# Redesigning a nanobody against an actinomycete thioredoxin

Target, thioredoxin from Actinomycetes: MAGTVIDVTDADFEARVVKGTGPVPAVFRAEWSDVCRALDPVLVDVAKEYSGRLTVARLDIDESPTTTQKYGINQIPTLHVFKGGRIAGTWIGPANKARVVALVTPHL

Starting nanobody (VHH): QGQLVESGGGLVQPGGSLRLSCADAGDNLGLYVTAWYRQAPGKERELVARILPDGSIKYADFVKGRFTISRDNAKSTLYLQMNSLKPEDTAMYYCARFDLTGAGYYITYWGQGTRVTVSA

The predicted pose of the binder on its target:
């Protein structure tokens, strides 16, 4: 499968992100936020460039409040890199591709 | 900025109505993304309704037309009109405001909550 961004919810976050094989940068975001939407092309580019080495996930805080609350998300966008069931890295706020690459590559 | 303060909760019979209010004396809530969430005992917090500054509204599926989110920008007050209340609506109801910071991300501010009990 070519690298794509997966959309996850409370129903599948544990299976696809926490228990995922390899690192999973997970983005907590909201559709109504222009700042969060500006990340979309960046996430697609990262998913394509690192195809087969990581999975990029998005979670909408309106649709998945349980996971949002579990991880104490009070700021969006928030990017957590999940690896081995743990948060290995965090970035909050707008990000260009270079920032996202810098966040994920130490964990590949 | 003041603290978000919810009011209007209480004990009501099934089929009854309540109107919740949320105010921030230091700000006009109509300028922000605002929402009502609820948390029943032993359960996770869930979205009830959200309203954007442009007036766009989203309701959770369980609302099914029974609740209406609104605001009075002149008074800086957010409302939740709850009709046809059911025992499963028993929860703590929270007001939330989402502020865009100068650093380019949103921060969520929460009220302390107001309790709604629907007694069968």
């Amino acid at each position: 499968m070519a690298g794509t961004v997966i959309d996850v919810t409370d129903a599948d976050f544990e299976a696809r992100v926490v228990k995922g094989t390899g690192p999973v940068p997970a983005v907590f975001r909201a559709e109504w936020s222009d700042v969060c939407r500006a990340l979309d092309p960046v996430l697609v580019d990262v998913a394509k460039e690192y195809s087969g080495r990581l999975t990029v996930a998005r979670l909408d805080i309106d649709e998945s409040p349980t996971t949002t609350q579990k991880y104490g998300i009070n700021q969006i966008p928030t990017l957590h890199v999940f690896k081995g069931g743990r948060i290995a890295g965090t970035w909050i706020g707008p990000a260009n591709k270079a920032r996202v690459v810098a966040l994920v590559t130490p964990h590949l | 900025q003041g603290q978000l303060v919810e009011s209007g909760g209480g004990l009501v019979q099934p089929g009854g109505s309540l109107r919740l209010s949320c105010a921030d004396a230091g700000d006009n809530l109509g300028l922000y993304v605002t929402a009502w969430y609820r948390q029943a005992p032993g359960k996770e917090r869930e979205l009830v309704a959200r309203i954007l500054p442009d007036g766009s509204i989203k309701y959770a599926d369980f609302v099914k037309g029974r609740f209406t989110i609104s605001r009075d920008n002149a008074k800086s007050t957010l409302y939740l009109q709850m009709n046809s209340l059911k025992p499963e609506d028993t929860a703590m109801y929270y007001c939330a405001r989402f502020d865009l910071t100068g650093a380019g991300y949103y921060i969520t501010y929460w009220g302390q909550g107001t309790r709604v009990t629907v007694s069968a």

The site is mostly loops. Target W32 lies against binder V33 in CDR1, R50 and L52 in CDR2, and F98 and Y106 in CDR3. CDR3 also runs alongside target N74 to I76, pairing backbone to backbone, and reaches target I92 and G93. Binder R50 and K58 form salt bridges with target D62 and E63 respectively, while the framework meets target D62, T66, Q69 and N74.

All structures and binding outcomes here come from computation rather than measurement. Numbering runs sequentially along each chain and follows no antibody scheme. Each trial changes the incumbent, the best binder so far.

## Trial 1: K58→Y/T108→Y

Binder K58 pairs with target E63, and binder T108 shares a backbone hydrogen bond with target N74. Making both tyrosine is predicted to weaken binding, so the starting design stays. The new Y108 keeps the backbone bond and lies against target I61 and N74, but Y58 finds no lasting partner. Losing the salt bridge may outweigh the added packing, though neither change is tested alone.

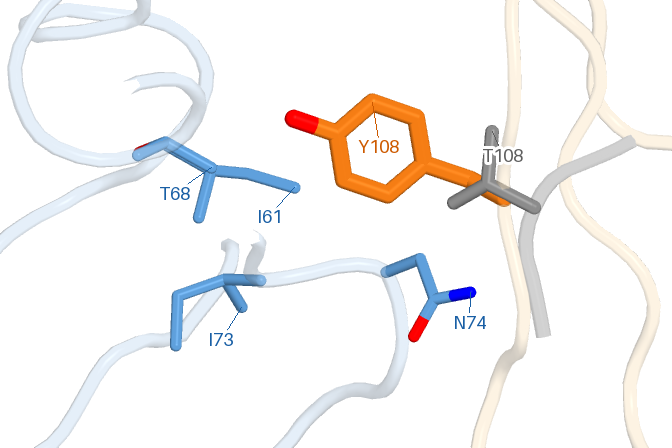
T108→Y, with the old side chain gray, the new one orange, and target I61, T68, I73 and N74 blue. Dashes in these pictures mark polar contacts in a single prediction; some don't hold up in repeat predictions, and the text doesn't count them.

## Trial 2: L52→I

Binder L52 rests against target W32. In terms of predicted binding, L52→I is neither a clear gain nor a loss, and leucine stays. Isoleucine meets the same ring, suggesting that an aliphatic side chain of equal size can serve.

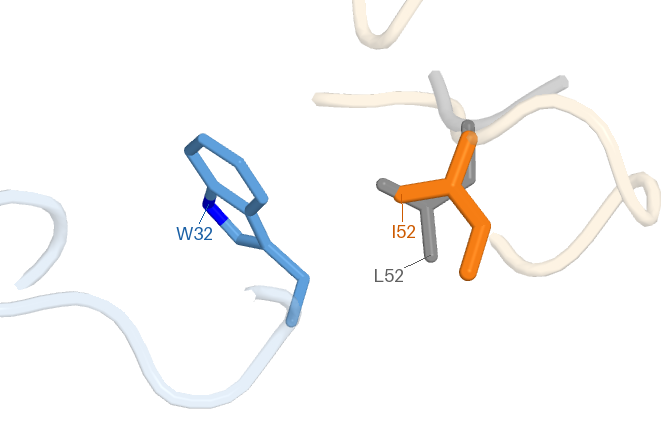
L52→I beside target W32.

## Trial 3: V33→M/L52→W

Binder V33 and L52 both touch target W32. The V33→M/L52→W variant is predicted to lose much of its affinity and is dropped. It cannot be placed reliably on the target. Both side chains grow, so crowding around the target's indole ring is a plausible cause.

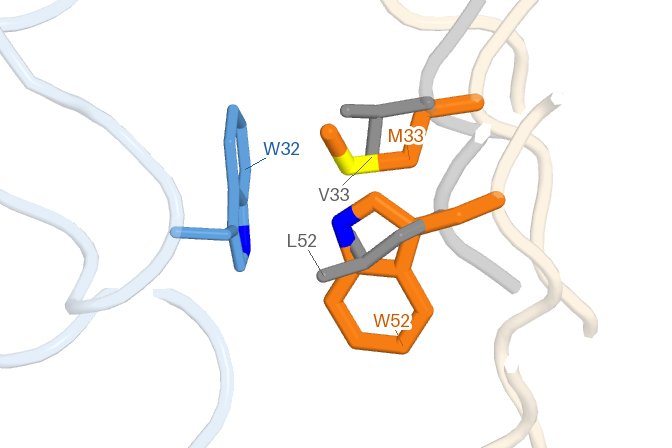
V33→M/L52→W around target W32.

## Trial 4: Y105→H

In CDR3, Y105 covers target Q75, I92 and G93. Y105→H in the binder weakens computed binding, so tyrosine stays. Histidine reaches the same residues and even hydrogen-bonds to target Q75. Its smaller, more polar ring probably covers this partly nonpolar patch less well.

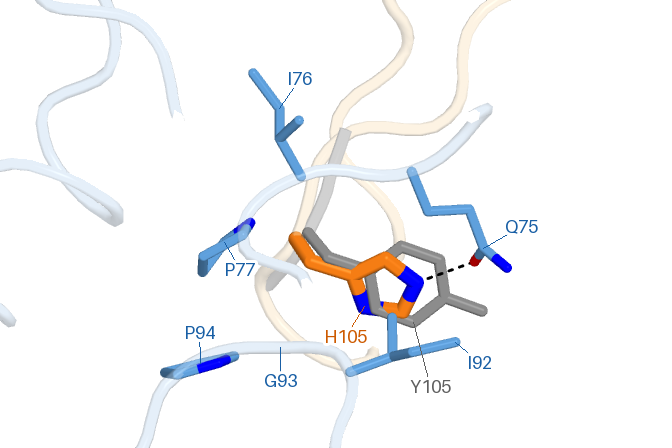
Y105→H with target Q75, I76, P77, I92, G93 and P94.

## Trial 5: L52→F/Y105→H

Binder L52 contacts target W32, while binder Y105 spans target Q75, I92 and G93. For predicted binding, this pair is a large step backward from the incumbent, and no dependable pose emerges. Y105→H alone costs less, which suggests that a phenyl ring at position 52 adds to the damage.

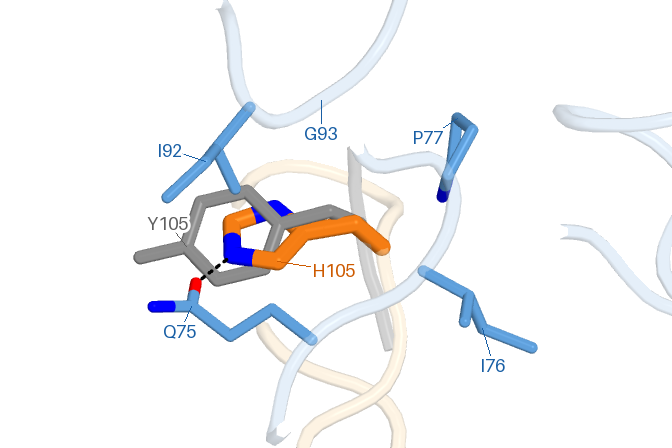
Y105→H with target Q75, I76, P77, I92 and G93.

## Trial 6: V33→L/L52→Y

These changes enlarge binder V33 and L52, both neighbours of target W32. The variant suffers a large loss of predicted affinity and is set aside. Its placement is uncertain, but the result fits the idea that there is little spare room around that tryptophan.

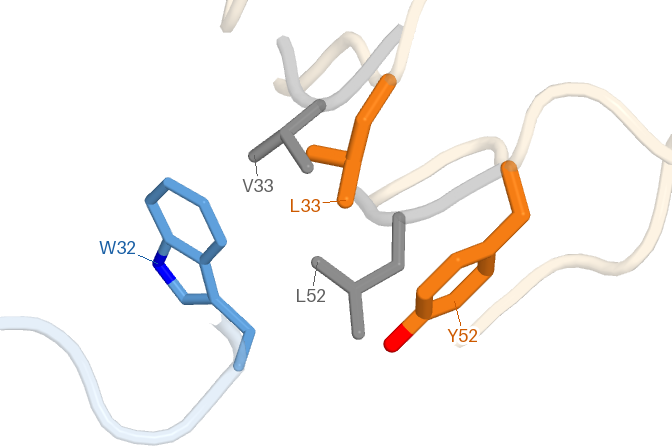
V33→L/L52→Y around target W32.

## Trial 7: L52→I/A103→W

Binder L52 lies on target W32, and A103 in CDR3 only grazes target P94. Together the changes are expected to weaken binding, and neither is kept. I52 now just brushes the target tryptophan, and W103 gains no real hold on the proline. Since L52→I alone is about neutral, suspicion falls on A103→W or on the combination.

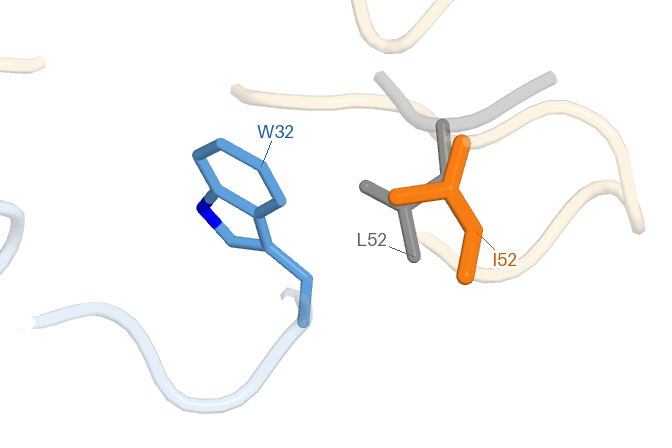
L52→I next to target W32.

## Trial 8: Y32→H

The binder's Y32, in CDR1, has no persistent contact with the target. In terms of modelled binding, Y32→H is a step back from the incumbent. Histidine finds no partner either. Elsewhere, binder Y37 and F98 gain packing and binder R45 alters its hydrogen bonding to target Q69, none of which clearly explains the loss.

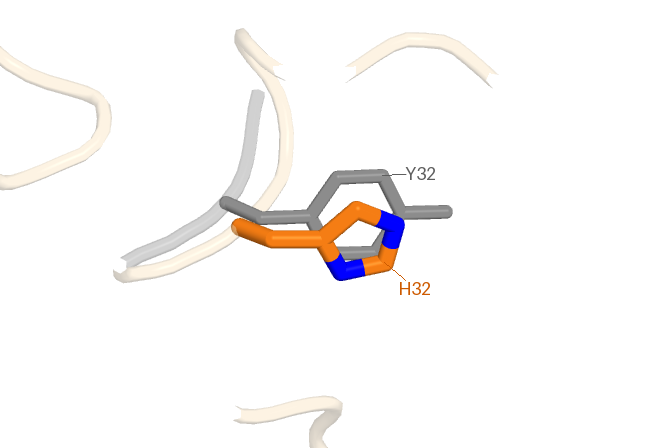
Y32→H, with no target residue near enough to draw.

## Trial 9: V33→W/T108→Y

Binder V33 touches target W32, and the backbone of binder T108 pairs with target N74. The doubly aromatic variant loses predicted affinity heavily and is discarded. There is no trustworthy pose to inspect, although bulk at position 33 is again a reasonable suspect.

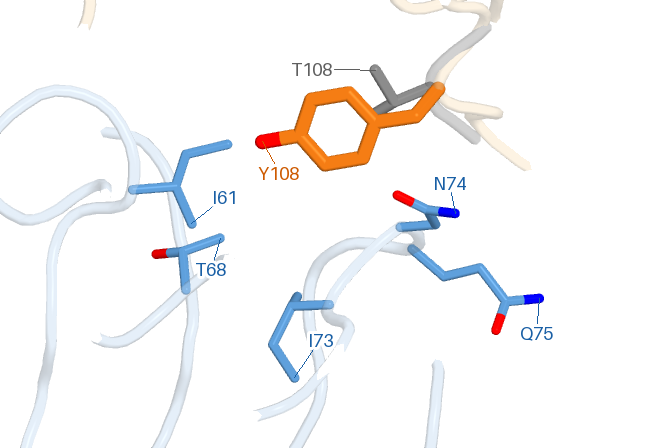
T108→Y, with the variant laid onto the earlier design's pose, near target I61, T68, I73, N74 and Q75.

## Trial 10: Y106→H/T108→R

Binder Y106 sits against target W32, S33 and I76, pairing its backbone with I76, while binder T108 pairs with target N74. Y106→H/T108→R is predicted to strengthen binding, and this design becomes the incumbent.

The backbone pairing survives. H106 keeps the packing and adds a hydrogen bond to target S33, while R108 adds hydrogen bonds to target N74 and the backbone of I73. Binder F98 also picks up target I61. The new side chains probably satisfy polar groups along these target loops, but their shares of the gain cannot be separated.

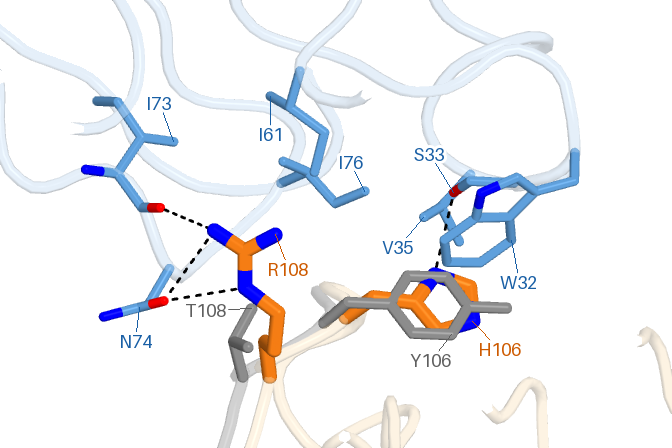
Y106→H/T108→R with target W32, S33, V35, I61, I73, N74 and I76.

## Trial 11: I107→T/R108→G

In the incumbent, I107 leans on target Q75 and R108 hydrogen-bonds to target I73 and N74. In predicted binding, I107→T/R108→G falls far behind and is not adopted. Neither new residue holds the target, and the binder shifts, taking its E44 away from target Q69 and close to the like-charged target D10. Removing the arginine side chain and loosening the backbone may unseat CDR3.

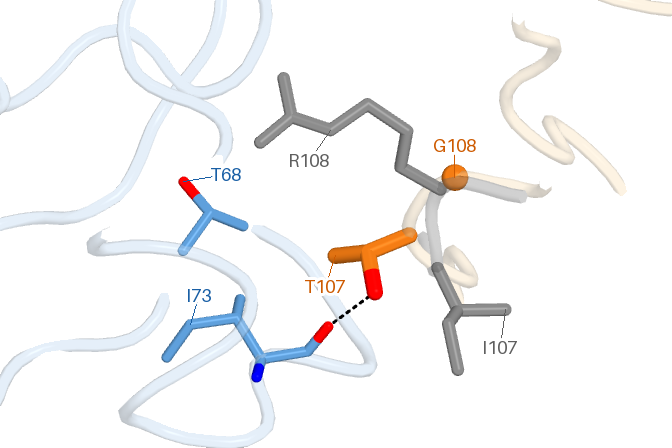
I107→T/R108→G near target T68 and I73, with the old binder laid onto the new pose.

## Trial 12: Y105→W/R108→H

Binder Y105 hydrogen-bonds to target Q75 and covers it along with I92 and G93; binder R108 holds target I73 and N74. This variant loses a great deal of computed affinity, and the incumbent stands. The pose moves so that W105 occupies the former place of binder H106, against target W32, S33 and I76, while H108 disengages. CDR3 appears to have slipped out of register.

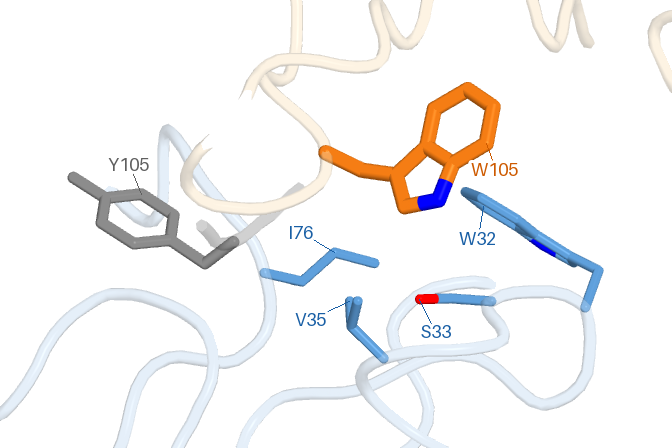
Y105→W near target W32, S33, V35 and I76, with the old binder laid onto the new pose.

## Trial 13: R50→Y/R108→Y

Binder R50 flanks target W32, and binder R108 bonds to target I73 and N74. Replacing both with tyrosine greatly weakens predicted binding, so the arginines stay. No reliable complex is obtained. Losing positive charge near acidic target D62 could matter, as could fitting rigid rings where flexible chains lay.

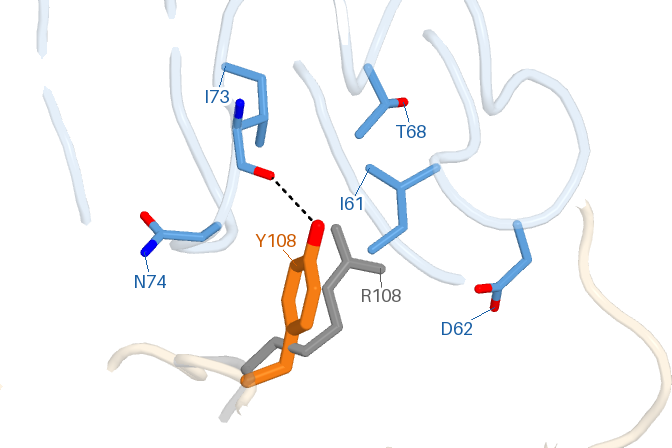
R108→Y with target I61, D62, T68, I73 and N74.

## Trial 14: Y105→F/R108→N

Binder Y105 lies over target Q75, I92 and G93, and binder R108 engages target I73 and N74. For computed binding, Y105→F/R108→N is a step backward from the incumbent. The binder shifts, moving F105 onto target I61 and I73 through I76 and leaving N108 without a stable partner. The ring seems to settle where arginine was, perhaps because asparagine is too short to hold that place.

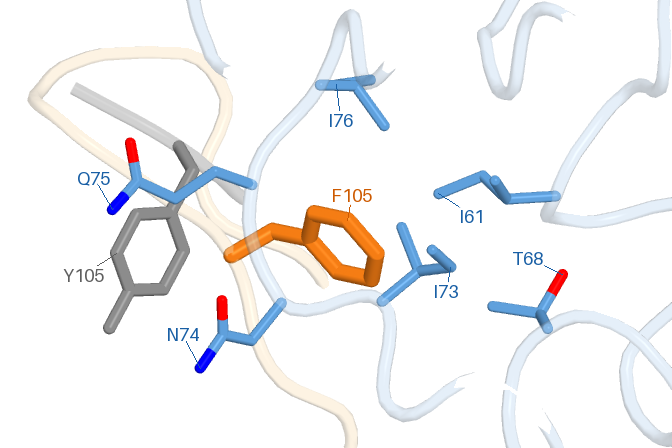
Y105→F near target I61, T68, I73, N74, Q75 and I76, with the old binder laid onto the new pose.

## Trial 15: I107→E

I107, in CDR3, rests on target Q75. The I107→E variant gains predicted affinity and becomes the incumbent. Glutamate still lies against that glutamine, and binder E44 loses a hydrogen bond to target Q69, so the contacts do not explain the gain. A charged side chain may simply suit these polar surroundings better.

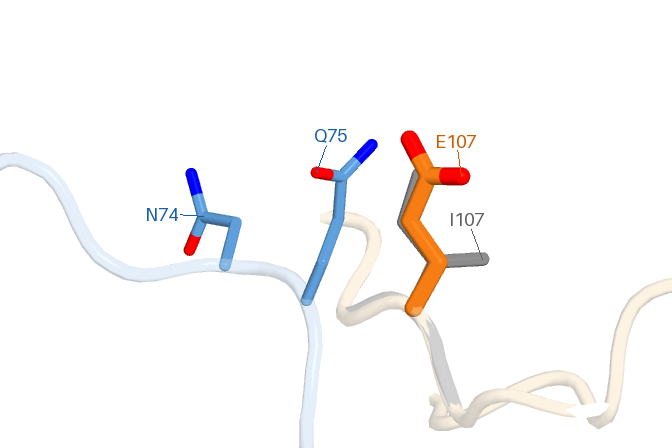
I107→E beside target N74 and Q75.

## Trial 16: H106→Y/R108→T

Binder H106 contacts target W32, S33 and I76. In this incumbent, R108 forms a salt bridge with target D62 as well as bonding to target I73 and N74. Restoring the starting residues is predicted to weaken binding, and the reversal is dropped. Y106 moves to target I61 and I73 through I76, its backbone now pairing with N74, while binder T108 and E107 lose their hold. This suggests that the histidine and arginine together help set the loop's register.

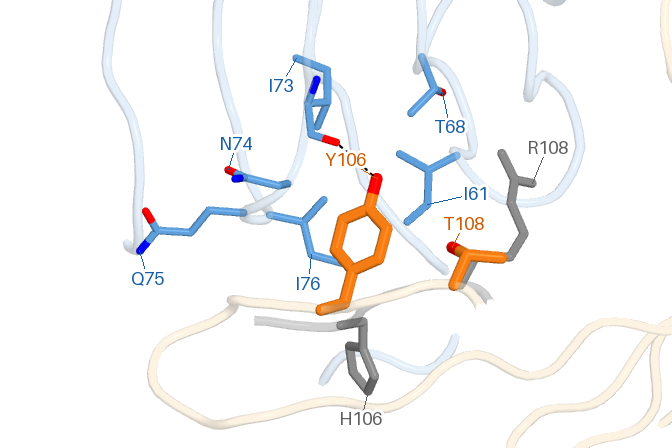
H106→Y/R108→T near target I61, T68, I73, N74, Q75 and I76, with the old binder laid onto the new pose.

## Trial 17: P53→L/G102→P

Neither P53 in CDR2 nor G102 in CDR3 touches the target consistently. In terms of predicted binding, P53→L/G102→P improves on the incumbent, and both changes are carried forward. The new residues make no lasting contact to account for this. Proline may stiffen CDR3 in a useful shape, or leucine may let CDR2 relax, but neither is tested alone.

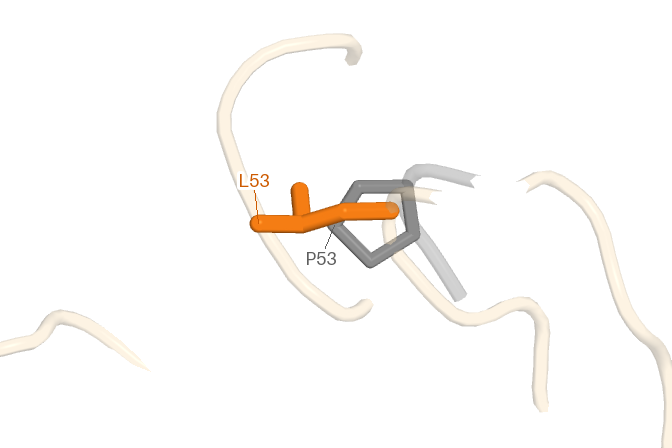
P53→L, with no target residue near enough to draw.

## Trial 18: Y105→F/R108→I

Binder Y105 covers target Q75, I92 and G93, while binder R108 links target D62, I73 and N74. The variant's predicted affinity drops sharply, and the incumbent stays. F105 keeps the same packing partners. I108 retains backbone pairing and packing with target N74 but lacks arginine's salt bridge and side-chain hydrogen bonds. That loss is the likelier cause, though the missing tyrosine hydroxyl may contribute.

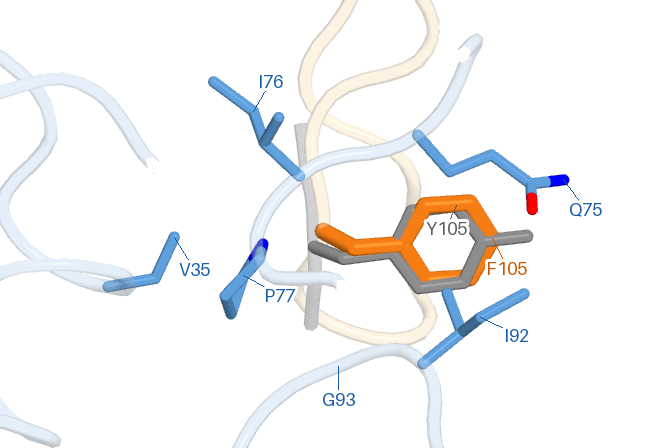
Y105→F with target V35, Q75, I76, P77, I92 and G93.

## Trial 19: L100→G/A103→V

In CDR3, L100 only brushes target V35, and A103 does the same with target P94. L100→G/A103→V is predicted to weaken binding severely and is not kept. G100 has no stable contact and V103 still just reaches the proline, differences too small to explain the result. Flexible glycine or branched valine may disturb the loop's shape.

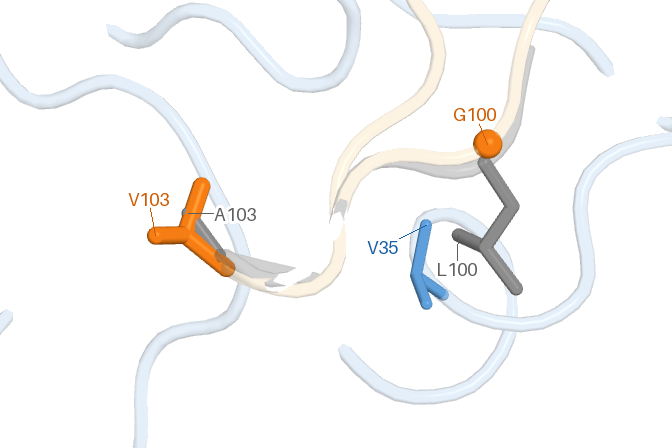
L100→G/A103→V with target V35.

## The final design

The best design carries P53→L/G102→P/Y106→H/I107→E/T108→R, from trials 10, 15 and 17. Its predicted binding is far better than that of the starting design, and its interface is modelled with confidence.

Final nanobody: QGQLVESGGGLVQPGGSLRLSCADAGDNLGLYVTAWYRQAPGKERELVARILLDGSIKYADFVKGRFTISRDNAKSTLYLQMNSLKPEDTAMYYCARFDLTPAGYHERYWGQGTRVTVSA

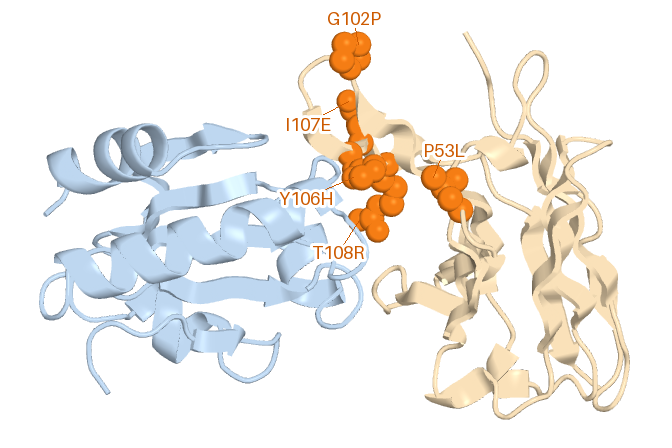
The final complex, with the target pale blue, the binder pale orange and the side chains that differ from the start as orange spheres.

## What this target wants from a binder

The predictions favor a close fit around target W32, supplied by binder V33, R50, L52, F98 and H106. Modest aliphatic side chains suit positions 33 and 52, with leucine and isoleucine about equal at 52.

They also favor a CDR3 whose backbone pairs with target I76 and N74 through positions 106 and 108. Histidine and arginine are the preferred combination there, the first hydrogen-bonding to target S33 and the second reaching target D62, I73 and N74. Tyrosine does better than histidine at 105, over target Q75, I92 and G93, and glutamate does better than isoleucine at 107. Binder L53 and P102 help as a pair without steady target contact. Framework residues Y37, E44, R45, L47 and W110 complete the interface, though no trial changes them.

The predictions argue against enlarging binder positions 33 and 52 or replacing R108, since every such variant fares worse, although each carries a second change. They also counsel care with binder Y32, L100 and A103, where changes accompany losses in predicted binding despite little or no contact with the target.